# Designing a minibinder against a 3'-to-5' exoribonuclease

Our target is a Lactobacillales 3'-to-5' exoribonuclease, possibly just one domain of it.

Target: MVKEYPQLNASLLYAGIILHDLGKVIELSGALTTEYTTVGNLVGHLVLVDEEITQACLALNIEQNSEDIIVLRHMVLAHHGQLDYGSPVRPRIREAEVLHQIDNIDASMQMLTNAISKTEAGEYTERIFGLENRSFYVPRNVE

Starting binder: QLDELFEEIARARRQARAVVRGFRAPNGGDDPDTRDNILEEIADAILDAFAERIERERERRRERQ

A model of the two together, with the target as the first chain:
Amino acid sequence: MVKEYPQLNASLLYAGIILHDLGKVIELSGALTTEYTTVGNLVGHLVLVDEEITQACLALNIEQNSEDIIVLRHMVLAHHGQLDYGSPVRPRIREAEVLHQIDNIDASMQMLTNAISKTEAGEYTERIFGLENRSFYVPRNVE
Amino acid sequence: QLDELFEEIARARRQARAVVRGFRAPNGGDDPDTRDNILEEIADAILDAFAERIERERERRRERQ
């Protein structure tokens, strides 16, 4: 994907992917740090990651109001493909749309992997709510 | 598990590097503009700080057991 679109800002995508995955790490770490679980449930993981960006700017003496930082924060705040109200803005730069599509692919593959794990080869999965209530065929030759 | 979190952090770096490798390959190196490095520096610093928090929790659990 990236090789076909060389005009994309590589460093912005690098940073956006890292911070998008950090949101997932925070979600997975709920059993590890009760503080993150409670704050994440009440404030939202996207907001927590956005706060980490501003704190890093302070620690590194980087201007928070620069265009670079504003677009990085947009990457984080706009990227989630969650249907349940997590993203306060929609993607408004092309790198944010790319990150959003990467996140959608990851979410779709997770739903498919889960449904396929419950389905016999040669059968269709149950309908998957997050994928427009579609069911997917499980081929017999996927060994 | 703490090991699963460290694996996720390592995967995040590998995925990010793999995705961006195509943007930098045609000229054989990094863009001489240091502005791009600032974004990567911020992201790596945040991830490193979070990895350190996880490692401290791993040590606390080992000491409690």
């Amino acid at each position: 994907m990236v090789k076909e679109y060389p005009q994309l800002n590589a460093s912005l995508l690098y940073a956006g992917i890292i911070l998008h995955d950090l949101g997932k790490v925070i979600e997975l770490s709920g059993a590890l740090t009760t503080e993150y679980t409670t704050v994440g449930n009440l404030v939202g993981h996207l907001v927590l990651v956005d706060e980490e960006i501003t704190q890093a700017c302070l620690a590194l003496n980087i201007e928070q109001n620069s265009e670079d930082i504003i677009v990085l924060r947009h990457m984080v705040l706009a990227h989630h493909g969650q249907l349940d109200y997590g993203s306060p803005v929609r993607p408004r730069i092309r790198e944010a749309e790319v990150l959003h599509q990467i996140d959608n692919i990851d979410a779709s593959m997770q739903m498919l992997t889960n449904a396929i794990s419950k389905t016999e080869a040669g059968e269709y999965t149950e309908r998957i709510f997050g994928l427009e209530n579609r069911s997917f065929y499980v081929p017999r030759n996927v060994e | 598990q703490l090991d699963e979190l460290f694996e996720e952090i390592a995967r995040a770096r590998r995925q990010a590097r793999a995705v961006v490798r195509g943007f930098r390959a045609p000229n054989g190196g990094d863009d001489p503009d240091t502005r791009d490095n600032i974004l990567e520096e911020i992201a790596d610093a945040i991830l490193d700080a979070f990895a350190e928090r996880i490692e401290r929790e791993r040590e606390r659990r080992r000491e409690r057991q």

Every structure we discuss, and every gain, loss or tie, is computed rather than measured.

## 1. E8W+I38W+E40V

In the starting binder, our parent, E8 rests on target L28, I38 touches target I62, and E40 hydrogen-bonds to target S11. The predicted verdict on E8W+I38W+E40V is a step back. No reliable pose emerges, so we cannot separate the added tryptophan bulk from the loss of a polar side chain.

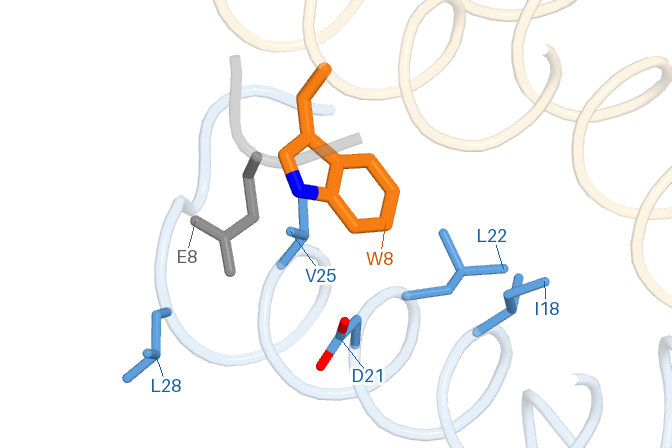
E8W near target D21, V25 and L28, with the old side chain gray, the new one orange and target residues blue. Dashes in these pictures mark polar contacts in a single prediction; the discussion ignores those that don't recur across predictions.

## 2. R35N+D36S+I42L

Binder R35 has no steady partner, D36 makes a backbone hydrogen bond to target S11, and I42 touches target I62. Under R35N+D36S+I42L, predicted affinity holds about level. S36 only grazes target S11, L42 shifts to target A56, and binder Q15 gains a hydrogen bond to target D106. These small changes may cancel, and we keep the parent.

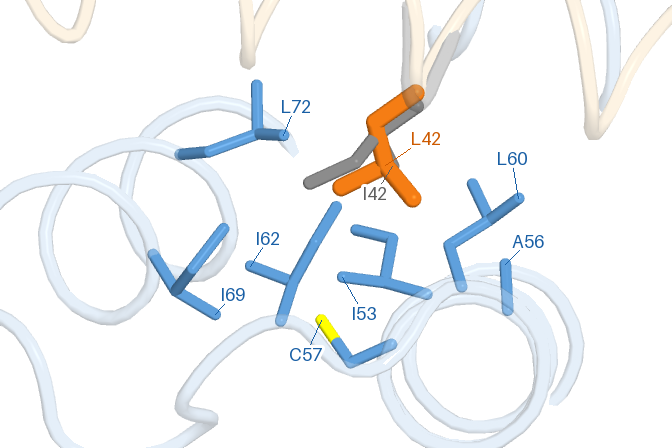
I42L among target A56, L60 and I62.

## 3. L2Y

Binder L2, at the start of the first helix, leans on target L32. With L2Y, the complex is expected to form more readily, giving us a new parent. Tyrosine meets the same leucine, perhaps covering it better, though the contacts don't settle this. The bond from binder Q15 to target D106 appears again, but it also accompanied a neutral variant.

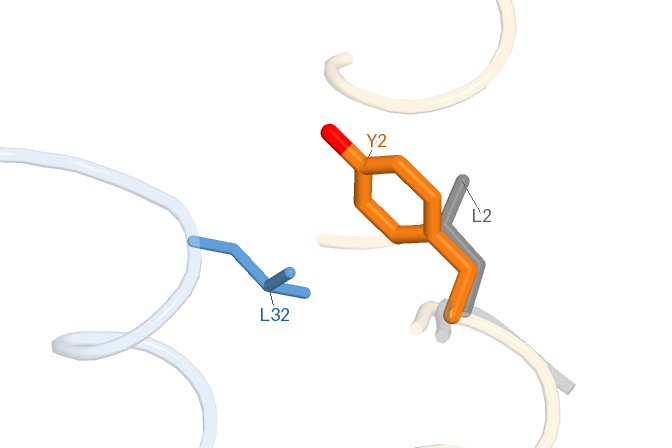
L2Y beside target L32.

## 4. Q1L+E8N+E40D

Binder Q1 brushes target L32, E8 touches target V25 and L28 near the like-charged D21, and E40 bonds to target S11. The prediction for Q1L+E8N+E40D is a large regression. The model cannot place this variant with confidence, and no single mutation can take the blame.

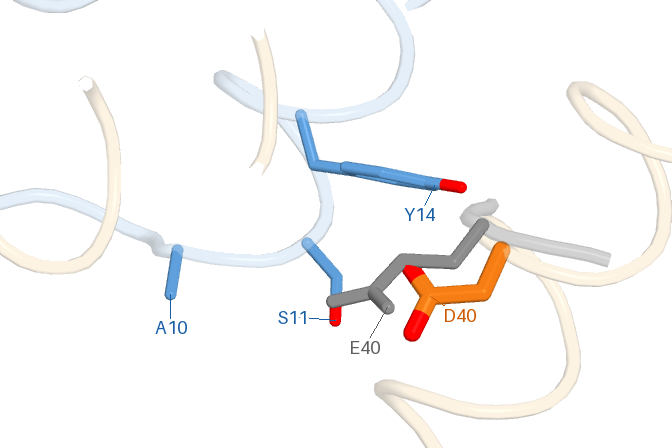
E40D near target A10, S11 and Y14.

## 5. T34A

T34 sits in the binder's connecting loop, without lasting target contact. Under T34A, computed affinity hardly moves. Alanine finds no partner either, which suggests this side chain matters little to the interface. The parent stays.

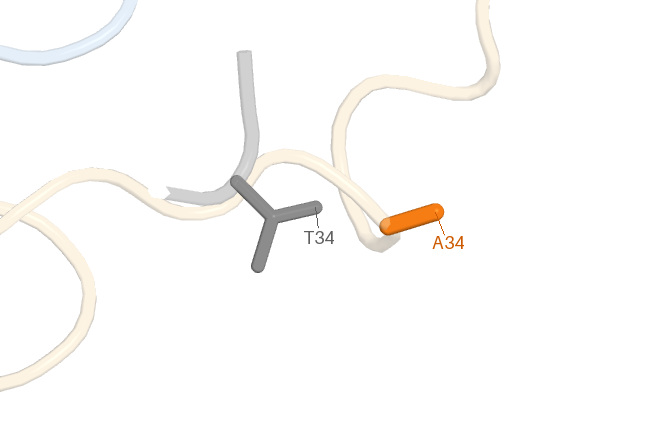
T34A, with the old binder laid onto the new pose and no target residue close enough to draw.

## 6. E4G+A43I

Binder E4 skims target L28, while A43, in the second helix, nestles against target A15 and I18. With E4G+A43I, the complex is expected to form less readily. We get no dependable pose. Glycine could loosen the first helix, or isoleucine could crowd the target.

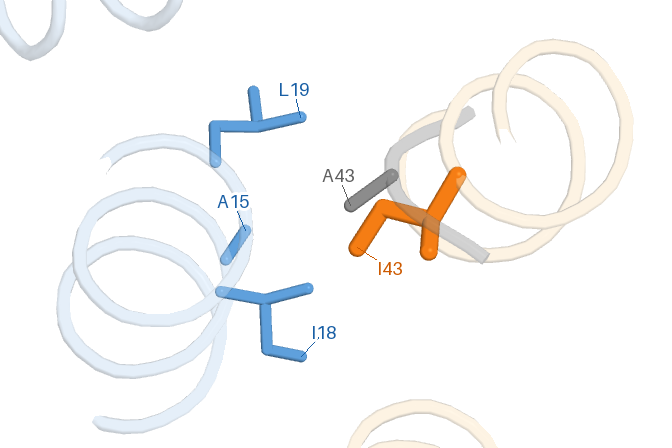
A43I near target A15, I18 and L19.

## 7. A43I

Now we take A43I alone, replacing the methyl group that faces target A15 and I18. The predicted result is a regression, again without a trustworthy pose. So this mutation suffices to do harm, probably because the helices approach too closely for a branched side chain.

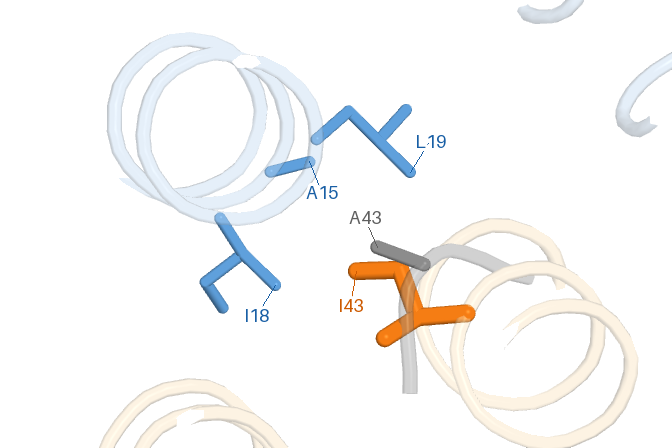
A43I on its own, beside target A15, I18 and L19.

## 8. A45Y

Binder A45, in the second helix, just reaches target L60. Under A45Y, modelled affinity stays about the same. The ring spreads over target A56, A59 and L60, so there is room here, but extra contact need not bring a gain. We leave the parent unchanged.

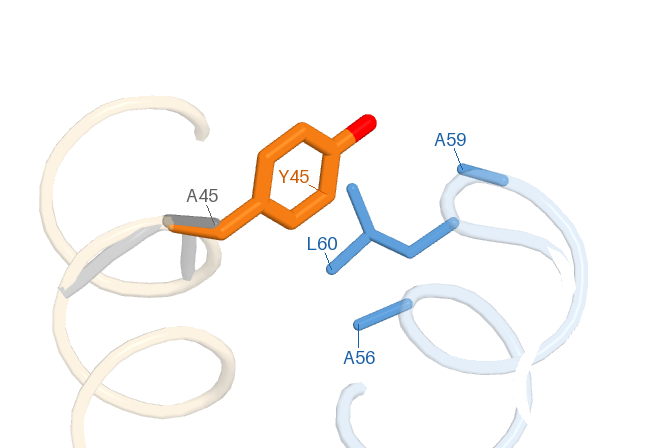
A45Y alongside target A56, A59 and L60.

## 9. L5E+G22I+F50R

Binder L5 lies against target L28, S29 and L32, G22 grazes target V2 and K3, and F50 contacts target L22, I26 and Y36. With L5E+G22I+F50R, the complex is predicted to form less easily, and its pose is uncertain. Placing a charge among the target's leucines at binder position 5 may be costly, but nothing isolates that effect.

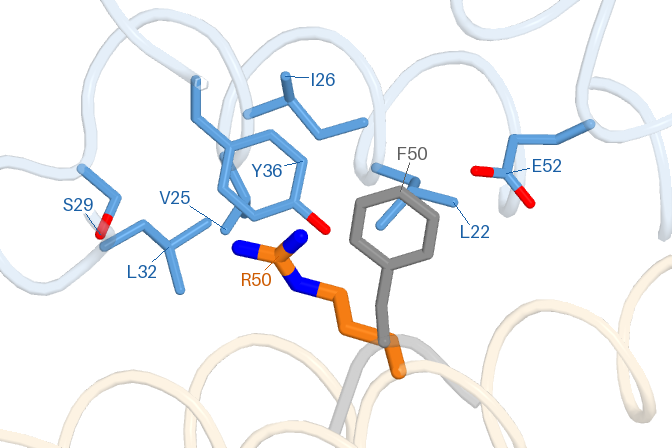
F50R near target L22, I26, Y36 and E52.

## 10. Q1S+E41R+F50R

Binder Q1 and E41 lightly touch target L32 and L60, respectively, and F50 sits against target L22, I26 and Y36. The prediction for Q1S+E41R+F50R is an improvement, and we carry all three forward.

S1 has no steady contact and R41 stays marginal. R50 keeps target L22 and I26, hydrogen-bonds to Y36 and forms a salt bridge with E52. Arginine's greasy stem and charged tip plausibly suit this mixed surface, though the credit belongs to the combination. Variant 9 may therefore have suffered from its other mutations.

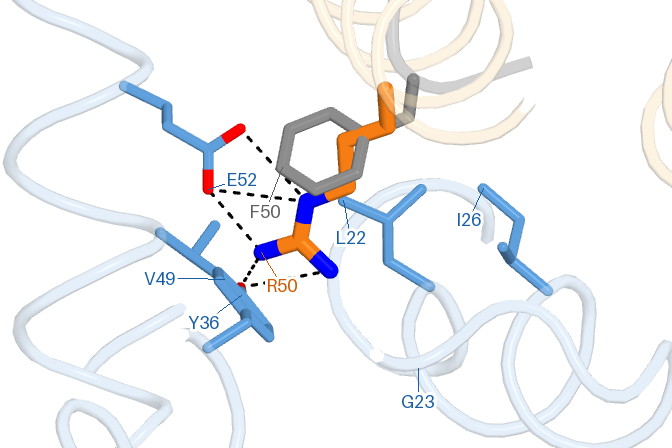
F50R among target L22, I26, Y36 and E52.

## 11. L39Y+E40Q+A45G

Binder L39 fits among target S11, L12, D68 and L72, E40 bonds to target S11, and A45 brushes target L60. Under L39Y+E40Q+A45G, predicted affinity falls sharply, so the parent stands. Y39 adds a hydrogen bond to target D68, but Q40 loses the one to S11 and G45 has no steady contact. The missing carboxylate, the larger ring and a helix-weakening glycine could each contribute.

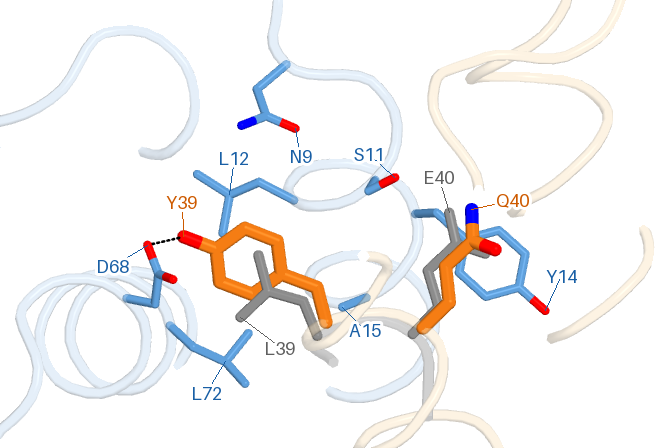
L39Y and E40Q near target S11, L12, Y14, D68 and L72.

## 12. L39M+E57L

We start again from binder L39, against target S11, L12, D68 and L72, and from E57, which touches target T33. With L39M+E57L, the complex is expected to form less readily. Methionine keeps the same neighbors, while L57 lets go of the target. That loss or methionine's flexibility might be responsible.

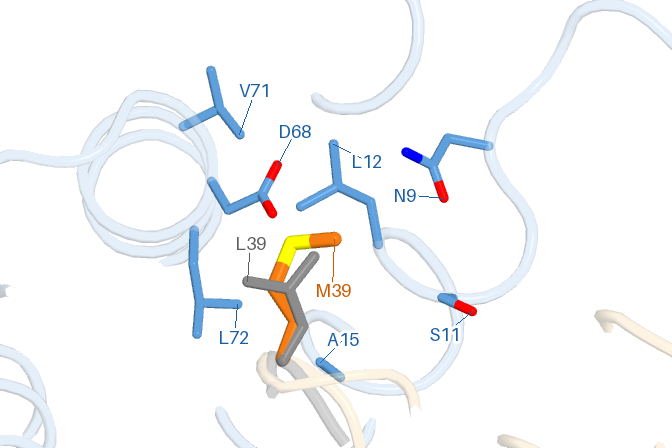
L39M among target S11, L12, D68 and L72.

## 13. A16I+R24V+I42M

Binder A16 tucks against target Y14, I17 and I18, R24 hydrogen-bonds to the backbone of target P6 and L8, and I42 meets target I62 and L72. The computed outcome for A16I+R24V+I42M is a large setback, with no credible pose. Isoleucine may overfill the space at 16, and valine cannot make arginine's side-chain bonds, but these causes remain entangled.

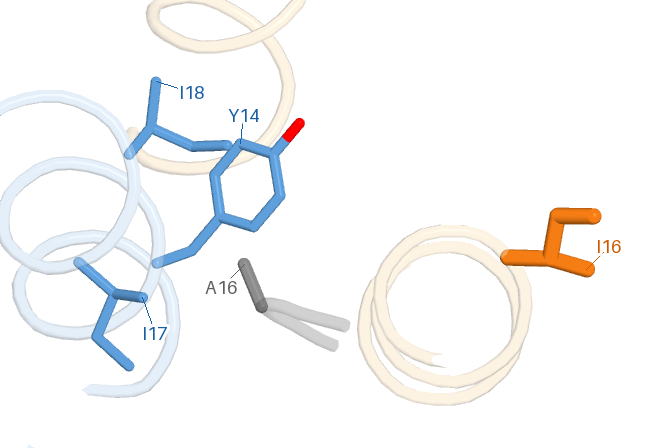
A16I near target Y14, I17 and I18, with the variant laid onto the earlier design's pose.

## 14. N37T

Binder N37, just before the second helix, touches target S11. Under N37T, predicted affinity drops steeply. Threonine gains a hydrogen bond to that serine, yet binder R24 loses its bonds to the target backbone and binder I38 leaves target D68. Perhaps the branched residue reshapes the loop, although the contacts hardly explain so large a drop.

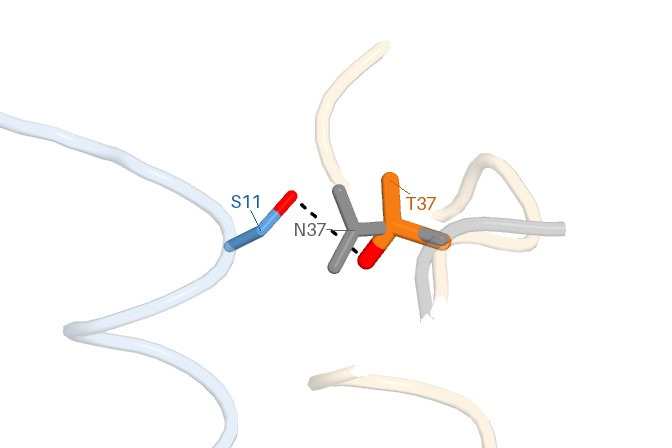
N37T beside target S11.

## 15. I38H

Binder I38, opening the second helix, contacts target I62 and D68. With I38H, we expect the complex to form less readily. Histidine keeps only target I62, and binder R24 again loses its bonds to the target backbone. A compact aliphatic side chain seems to fit best, consistent with the tryptophan in variant 1.

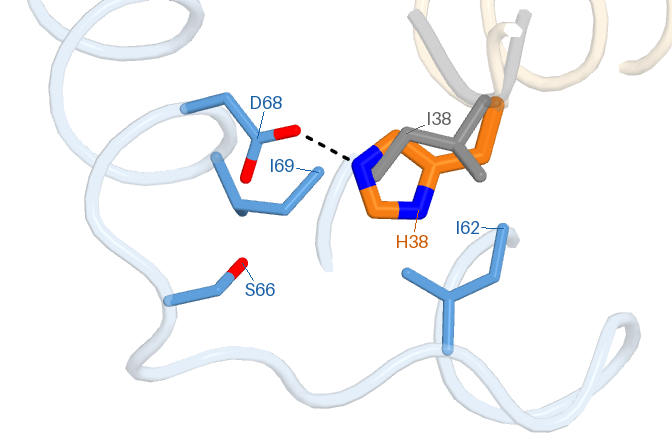
I38H near target I62, D68 and I69.

## 16. V20I+R24E+R58H

Binder V20 sits against target A10, L13 and Y14. R24 bonds to the backbone of target P6 and L8, and R58 to that of target S29. The prediction for V20I+R24E+R58H is a major regression. I20 loses target L13, and neither E24 nor H58 holds a partner. Glutamate cannot donate hydrogen bonds to backbone carbonyls, which is one plausible cause among several.

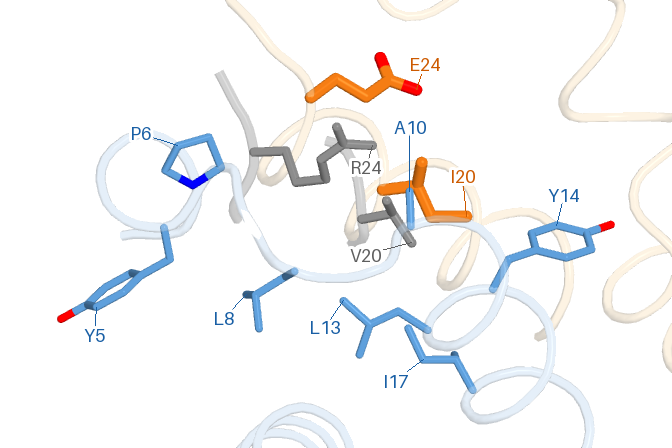
V20I and R24E near target P6, L8, A10, L13 and Y14.

## 17. E40D

Binder E40 hydrogen-bonds to target S11 and lies against Y14. Under E40D alone, modelled affinity plunges. Aspartate keeps both partners, while binder R17 loses target Y14 and binder F23 loses its backbone bond to target Y5. The shorter side chain may pull the binder out of position, and it could account for variant 4 as well. Charge alone appears insufficient here.

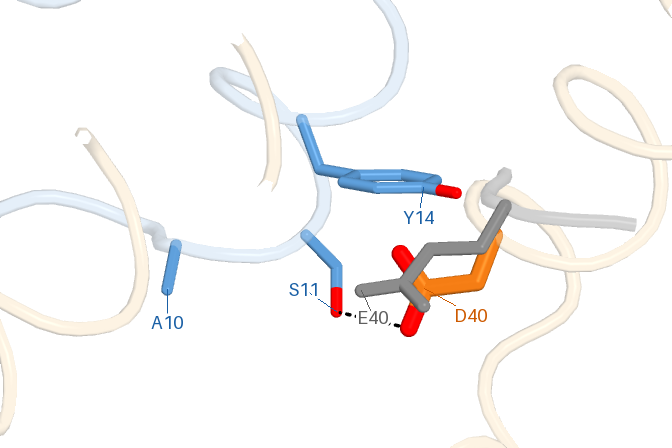
E40D beside target A10, S11 and Y14.

## 18. Q15R+V20A

In the parent's first helix, Q15 has no steady partner, and V20 touches target A10, L13 and Y14. With Q15R+V20A, the complex is predicted to form more readily, and this becomes the parent.

R15 lies along target I17, hydrogen-bonds to H20 and makes salt bridges with D21 and D106. A20 retains target A10 and Y14. Matching the acidic patch is an attractive explanation, though the smaller alanine may help too. Binder R24 loses its bond to target P6, so that bond seems dispensable.

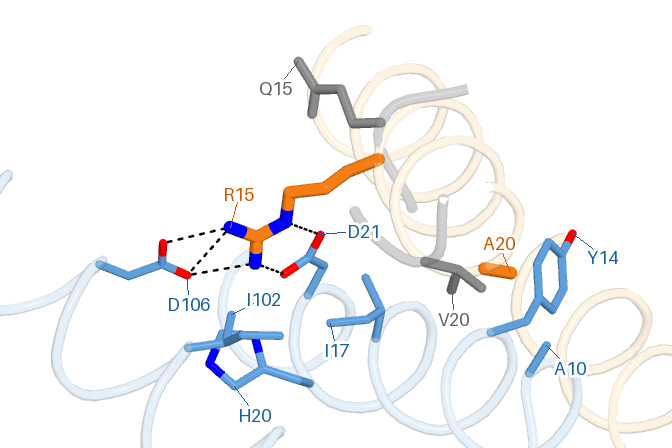
V20A and Q15R near target A10, Y14, H20, D21 and D106.

## 19. F23I+A45Y+A49R

Binder F23 contacts target Y5, L8 and L13, A45 skims target L60, and A49 has no lasting partner. The predicted verdict on F23I+A45Y+A49R is an improvement, and we keep all three.

I23 settles against target V2, P6, L8 and A10, Y45 covers target A56, A59 and L60, and R49 hydrogen-bonds to target Q55. Since A45Y alone was neutral in an earlier parent, the gain may come from the other mutations or from the combination.

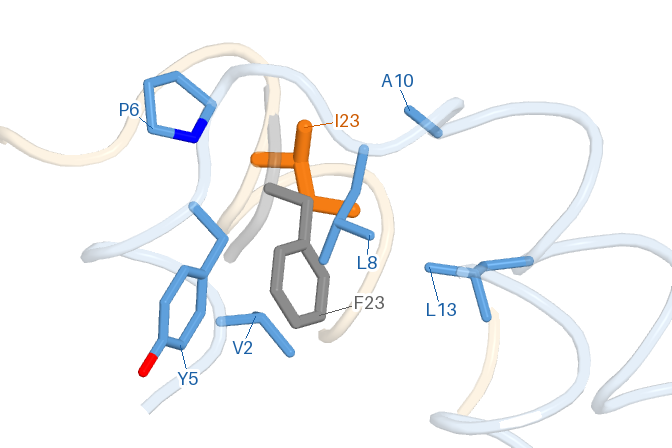
F23I among target V2, P6, L8 and A10.

## What this target wants

Variant 19 is our best design, with a confidently modelled interface and predicted binding far better than at the start.

Final binder: SYDELFEEIARARRRARAVARGIRAPNGGDDPDTRDNILERIADYILDRRAERIERERERRRERQ

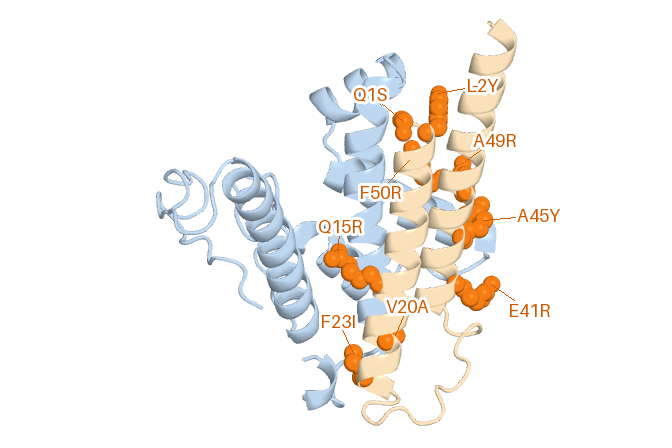
The final complex, with the target pale blue, the binder pale orange and side chains that differ from the start as orange spheres.

The predictions favor two helices with nonpolar side chains on the target's greasy surfaces. Binder Y2 and L5 cover the region of target L28 and L32, and I23 meets the target's N-terminal stretch. Binder I38, L39, I42 and I46, the last never varied, span target L12, L19, I53, I62 and L72. Where the binder approaches target Y14, A15 and I18, the models favor small residues, most clearly alanine at 43 and more tentatively at 16 and 20.

Long polar side chains appear to complete the fit. The best-supported is binder E40, facing target S11 and Y14, with N37 and R24 nearby. Binder R15 pairs with target D21 and D106, R50 with target E52, and R49 with target Q55, although each arrived alongside other mutations.

The predictions argue against shortening binder E40, enlarging A43, or placing threonine at 37 or histidine at 38. They also caution against judging a mutation by its new contacts alone, since an added hydrogen bond can accompany a much poorer design.